User: The target is a bacterial cyclase/dehydrase, possibly just one domain of it, and the binder is a 64-residue minibinder.

Target sequence: MELSAEATISQPRDEVFRVYRDELTRLLPYLPNVRGIDVKSRKETGDRVEIVNVWHGGGEIPAAVRAFLSESMLSWTDYAEWNSSDFSCTWRSESHSFSEAVDSRGRNVFVEAGPGRCTIRIGGRIDVAAAKIPGVPRLLAGTIGPAIERFLVKQIQDNVQEVARGVDRFLREKAR

Starting binder: MDPKARRFAVALAAALTAVVLDFLATSDGGENSKEKLNEKLDESIPEVFKKFFGDKGNYFFFFF

Structure prediction before any mutation:
Amino acid sequence: MELSAEATISQPRDEVFRVYRDELTRLLPYLPNVRGIDVKSRKETGDRVEIVNVWHGGGEIPAAVRAFLSESMLSWTDYAEWNSSDFSCTWRSESHSFSEAVDSRGRNVFVEAGPGRCTIRIGGRIDVAAAKIPGVPRLLAGTIGPAIERFLVKQIQDNVQEVARGVDRFLREKAR
Amino acid sequence: MDPKARRFAVALAAALTAVVLDFLATSDGGENSKEKLNEKLDESIPEVFKKFFGDKGNYFFFFF
Repeated sequence: MELSAEATISQPRDEVFRVYRDELTRLLPYLPNVRGIDVKSRKETGDRVEIVNVWHGGGEIPAAVRAFLSESMLSWTDYAEWNSSDFSCTWRSESHSFSEAVDSRGRNVFVEAGPGRCTIRIGGRIDVAAAKIPGVPRLLAGTIGPAIERFLVKQIQDNVQEVARGVDRFLREKAR
Repeated sequence: MDPKARRFAVALAAALTAVVLDFLATSDGGENSKEKLNEKLDESIPEVFKKFFGDKGNYFFFFF
């Protein structure tokens, strides 16, 4: 399923880009559903910066399912290539629980939206092969997969606005 | 796949399958049955995911 979202921040484009690329771990207090971010590697070549992050999802897991769920099942690896020549990020996410069933990738662009304003455009795809989820009947996979895709895309679209507000607060507090 | 992760996935799959089977058992059957099933899934999936991942769960990968 195609993923498309955007948010506008009353902050300079170059500052917003640098915060998302270089100061991601300092954004943690402003991220509502993330417990932690581990920077696994960073490789800079000219205008390109390749960053691999492991994200640890937030949320309280009900006691009834904790016997089946470990912390590593709520984490994912993000493979990102940042390019300061065009203010873009090409990314791919790999779930630690459902890596064979879920493919998530895209390209984001940071655009000047007037003086001291930035629009973040998120573009990508989320593909859920529900037949590869253990216990999903093959006959129902063509219905269950797209339904999960629609739900995930909506969650991302809602989160984009909240994350952007967090970045704005971070930059305002840093300027104090 | 980790055995705990597999058992969790099977339980989640069973919950989603139950939504589909319940719709099929109670559906009046019609030209728009697939559209109505998709609407039922769209209404039910948020509660299923909340039950399995918690109220504030991040469901695999948000980068933004």

What is the site like?

Expert: It is largely hydrophobic. The binder's two helices meet target helices and loops, including P134, L140, F151 and R150, while its phenylalanine-rich tail reaches strand residues such as the target's W76. All structures and outcomes here are a model's predictions, plausible but not verified by measurement. Each mutant is compared with the reference, the best design so far.

User: With I45→T and F61→I, does the binder become less sticky toward the target?

Expert: No, it is predicted to become stickier, so this mutant becomes the reference. In helix 2, the smaller T45 keeps the target's F151 but gives up A147 and I148. In the tail, I61 trades the target's W76 for L152, and the binder's D2 gains hydrogen bonds to target S70, S72 and S97. Neither mutation can be credited separately.

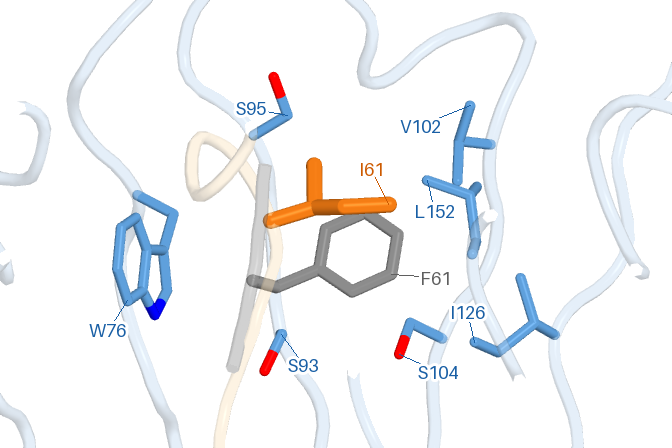
F61→I near target W76 and L152, with the old side chain gray, the new one orange and target residues blue. In every panel, a dashed line is a polar contact in that particular model; the text counts only contacts that most of the models share.

User: How does F8→M with A9→N stack up against the reference?

Expert: Behind it, in predicted binding. In helix 1, M8 keeps the phenylalanine's partners, target M73 and F98, while N9 adds F98 and I133 to alanine's contact with P134. A polar amide may suit that greasy patch poorly, and the binder's D2 loses its bonds to target S72 and S97.

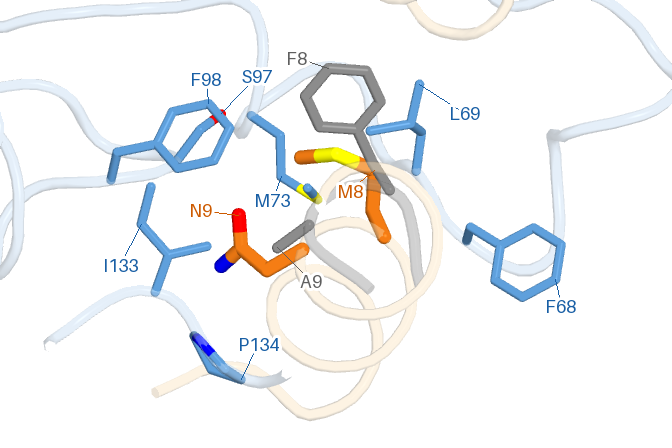
F8→M and A9→N beside target M73, F98, I133 and P134.

User: What happens to binding if we go with A5→R and F64→A?

Expert: It is expected to weaken. In helix 1, R5 leaves the target's F98 for S97 and forms a salt bridge with E100, but the binder's D2 loses its serine hydrogen bonds. At the tail's tip, A64 still meets target Y20, with much less side chain to bury.

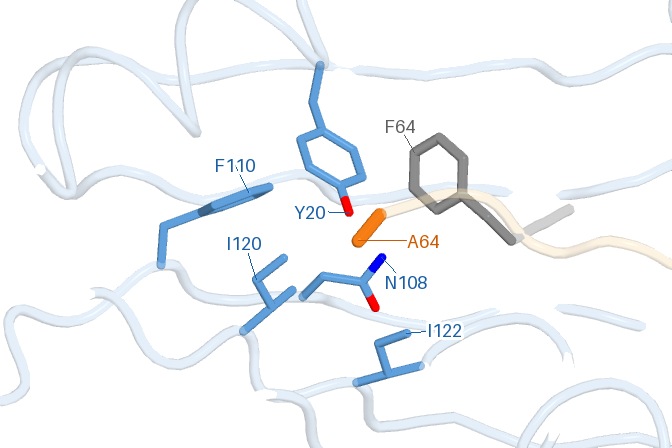
F64→A near target Y20 and N108, with the old binder overlaid on the new pose.

User: Is the binder less sticky with L41→S and F64→L?

Expert: Yes, far less, by prediction. L41 in helix 2 rests against the target's A147, whereas serine only grazes A147 and R150. L64 keeps target Y20 and adds N108 and I122. Lost hydrophobic cover at 41 is a plausible cause, though not isolated.

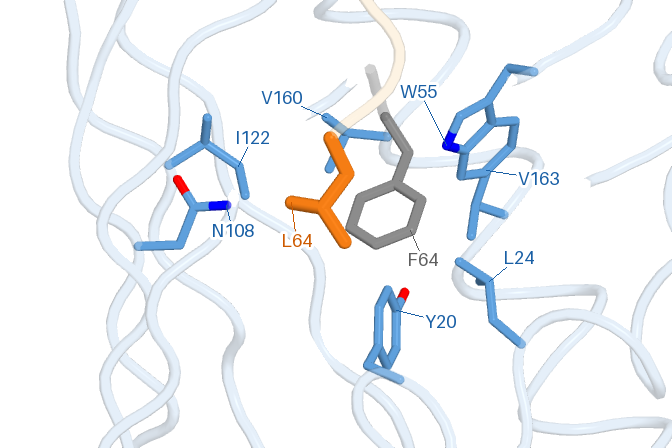
F64→L among target Y20, N108 and I122.

User: Where does L37→S with F62→I stand against the reference?

Expert: Far behind in modelled binding. L37 in helix 2 lies against the target's T143, while serine finds no lasting partner. In the tail, I62 keeps target I156 and gains W91, but loses L152 and a backbone hydrogen bond to W76. Either mutation could be costly.

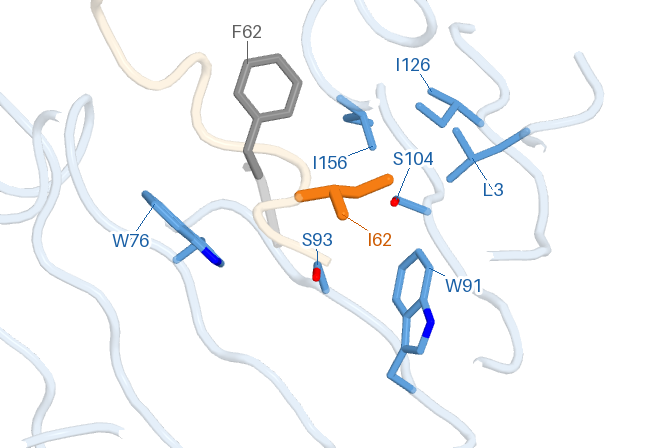
F62→I near target W76, W91 and I156.

User: What does L37→Q alone do to binding?

Expert: Predicted binding gets much weaker. Glutamine still touches the target's T143, so the contacts explain little. With the serine result, this suggests that position 37 needs a hydrophobic side chain, perhaps partly to hold the binder's own helices together.

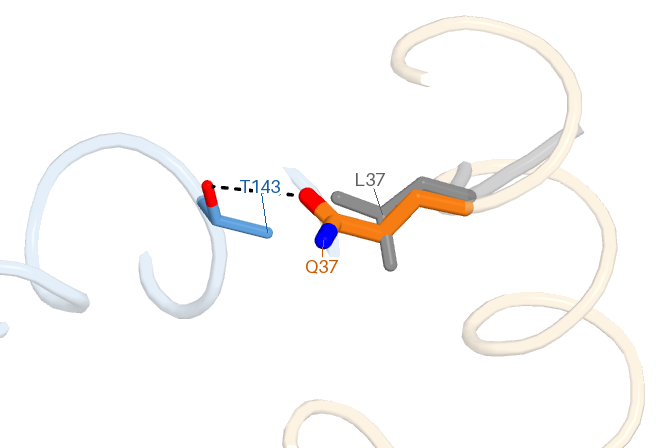
L37→Q beside target T143.

User: Do N38→F and I61→S make the binder less sticky?

Expert: Yes, the model predicts so. In helix 2, F38 keeps asparagine's contact with the target's R150 and adds T143. In the tail, S61 loses target L152 and only brushes W76. Removing a hydrophobic side chain there may outweigh the added ring.

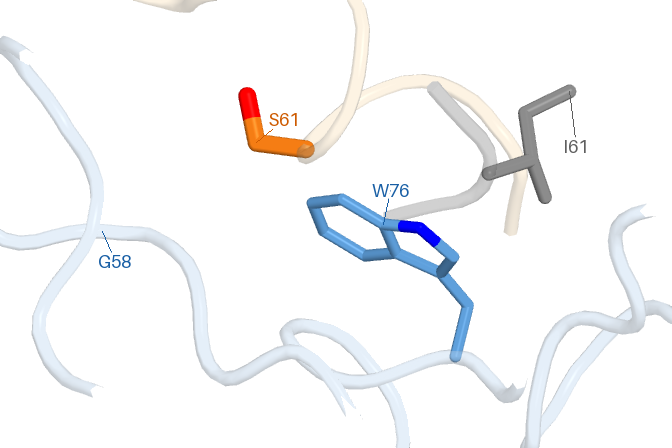
I61→S near target G58 and W76, with the old binder overlaid on the new pose.

User: How does V10→T with F60→Y compare?

Expert: It is computed to bind far more weakly than the reference. In helix 1, T10 all but loses valine's contact with the target's P134. In the tail, Y60 moves from target F98 to W76 and S95, and the binder's D2 loses its serine bonds. Each mutation adds a hydroxyl, which may be costly to bury.

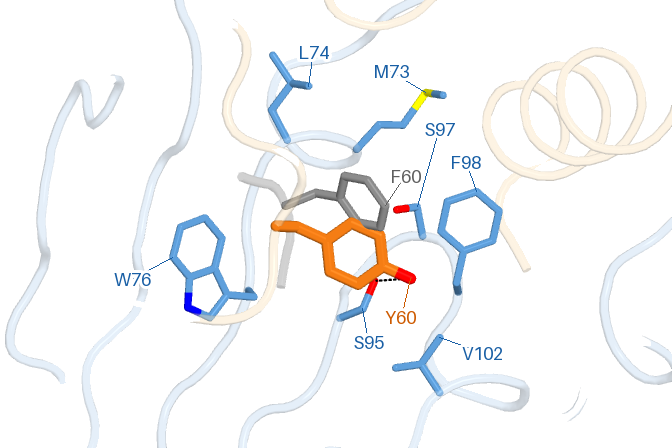
F60→Y among target W76, S95 and F98.

User: What happens with A5→G and Y59→V?

Expert: Binding is predicted to drop. Alanine 5 sits against the target's M73 and F98, whereas glycine only skims F68 and M73 and may loosen helix 1. V59 in the tail gains target F151 and L152, where tyrosine only grazed Q155, but the pair still loses out.

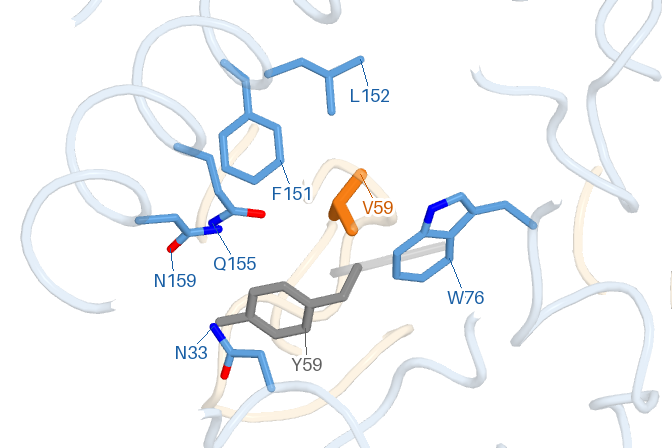
Y59→V near target F151, L152 and Q155.

User: With T17→W and I61→S, is the binder less sticky?

Expert: Yes, much less in the prediction. In helix 1, W17 keeps the target's P137 and L140, adds I144 and hydrogen-bonds to the G135 backbone. S61 again loses target L152, and the binder's D2 loses its serine bonds. The drop exceeds that of the earlier S61 mutant, hinting that the bulky ring fits poorly.

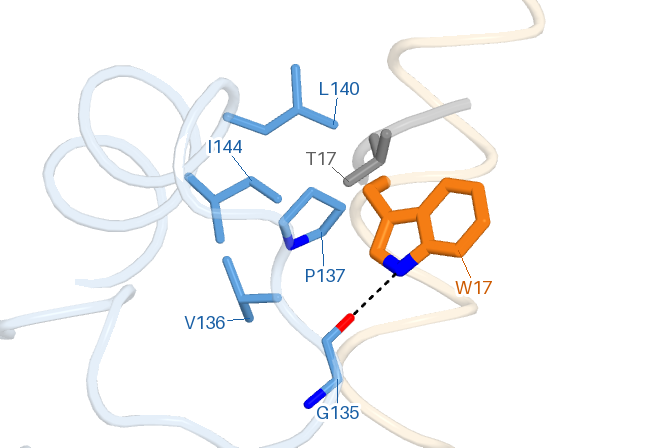
T17→W beside target G135, P137, L140 and I144.

User: How does L24→R stack up against the reference?

Expert: Ahead of it in predicted binding, so it becomes the reference, retaining T45 and I61. The binder's L24, in helix 1, has no lasting target contact, and arginine only brushes L140 and T143. Elsewhere, binder L12 gains target I148, binder F60 moves from F98 to N33 and V34, and binder L37 leaves T143. The benefit may be indirect, perhaps from putting a charge at an exposed edge.

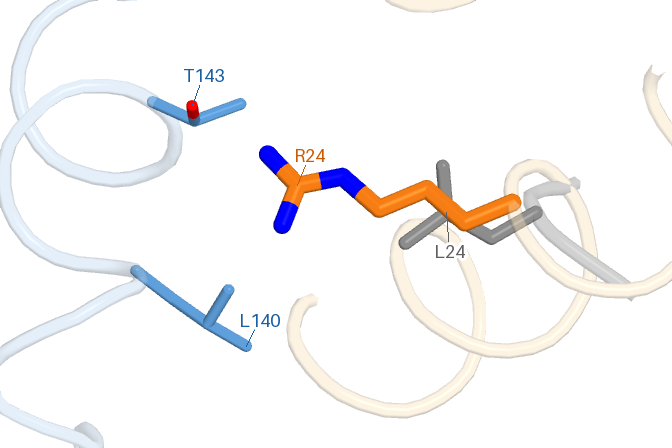
L24→R near target L140 and T143.

User: What happens to binding with K56→E and F64→Y?

Expert: It is expected to weaken sharply, and the pose shifts. In the loop after helix 2, K56 grazes the target's N33 and E60, while E56 makes a backbone hydrogen bond with G59. Y64 leaves target V160 for L24, W55 and W82 and hydrogen-bonds to D78. Charge reversal near E60 or the relocated tail could be responsible.

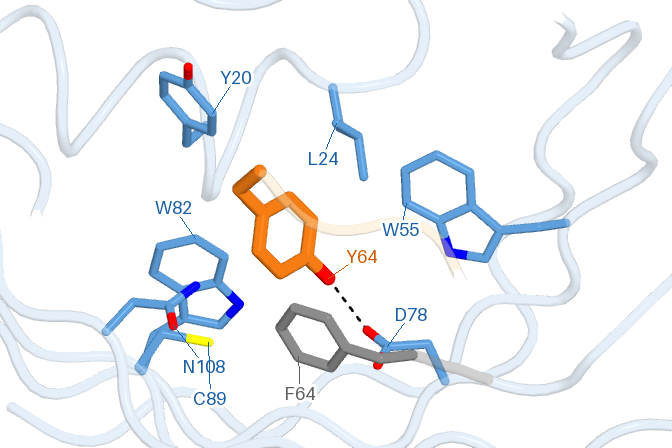
F64→Y near target L24, W55, D78 and W82, with the old binder overlaid on the new pose.

User: Does V20→I with P46→L make it less sticky?

Expert: No, it is predicted to be about equally sticky, so the reference stays. In helix 1, I20 adds the target's T143 and I144 to valine's L140, but binder T17 loses target P137, which may offset that. In helix 2, L46 meets target F151 as proline does.

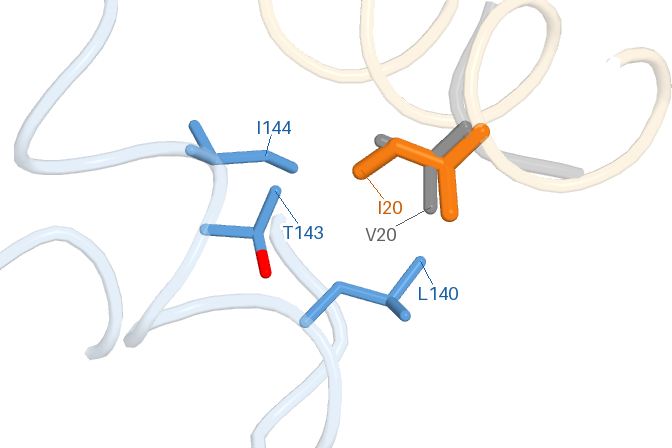
V20→I beside target L140, T143 and I144.

User: How does P46→L compare on its own?

Expert: Roughly level with the reference in modelled binding. Both side chains offer a nonpolar surface to the target's F151, so proline's ring seems dispensable. This also suggests that V20→I adds little to the preceding pair.

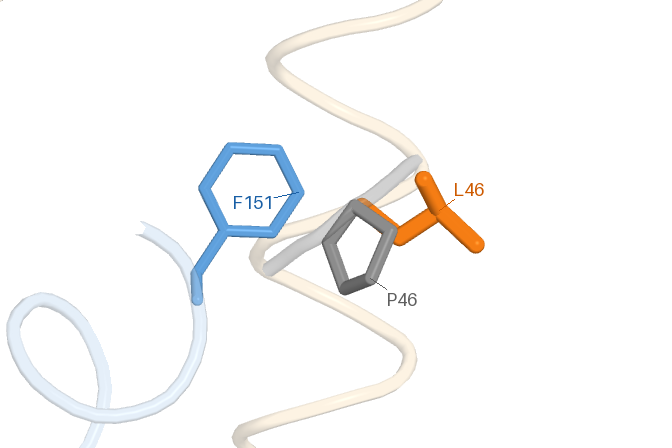
P46→L against target F151.

User: What if we go with V10→I and F62→R?

Expert: Predicted binding gets weaker, and the pose shifts. I10 keeps valine's contact with the target's P134. R62 abandons target F98 and L152 for W91 and a salt bridge with D78, which may not repay the lost hydrophobic packing.

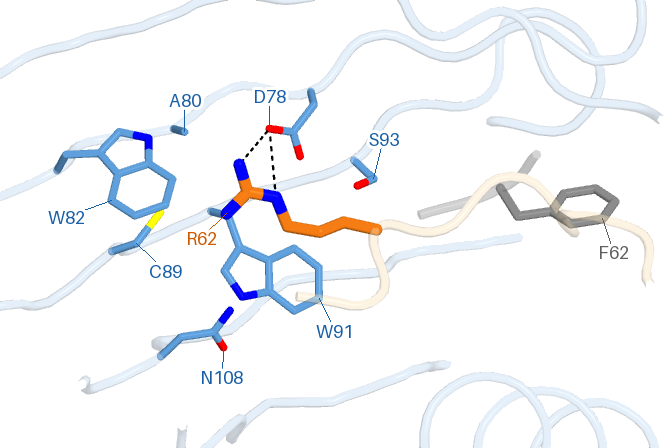
F62→R near target D78 and W91, with the old binder overlaid on the new pose.

User: Is the binder less sticky with V20→I and G57→D?

Expert: No, it is computed to be about as sticky. I20 again gains the target's T143 and I144 while binder T17 loses P137. In the loop, G57 grazes target N33 and E60, and D57 only brushes Q155, so that position seems peripheral.

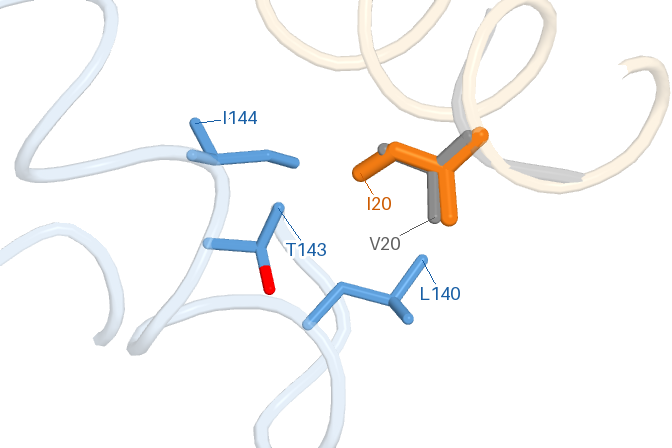
V20→I near target L140, T143 and I144.

User: Which design is best overall, and what does this target want?

Expert: The best predicted binder carries L24→R, I45→T and F61→I, and its modelled interface is confident.

Final sequence: MDPKARRFAVALAAALTAVVLDFRATSDGGENSKEKLNEKLDESTPEVFKKFFGDKGNYFIFFF

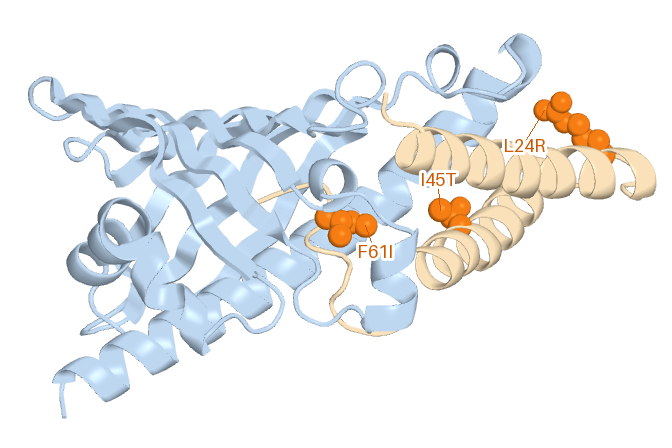
The final complex, with the target pale blue, the binder pale orange and side chains that differ from the start as orange spheres.

The predictions favor a mostly hydrophobic interface. In the binder's helix 1, that means small residues at 5 and 9, F8 against target M73 and F98, a nonpolar residue at 10 against P134, and L12 and L16 against I148. Helix 2 favors leucine at 37 and 41, with T45, P46 and F49 covering target F151 and D42 pairing with R150. The tail favors phenylalanines at 60, 62 and 64 around an isoleucine at 61, though these were only changed in pairs of mutations.

Polar residues suit the edges, with binder D2 bonding to the target's serines and arginine at 24. Position 46 accepts leucine, and 20 and 57 appear to tolerate isoleucine and aspartate. The predictions argue against polar replacements at 37, and less directly against them at 41, 61 and 62, or tryptophan at 17. Extra contacts or a new salt bridge do not by themselves mean better predicted binding.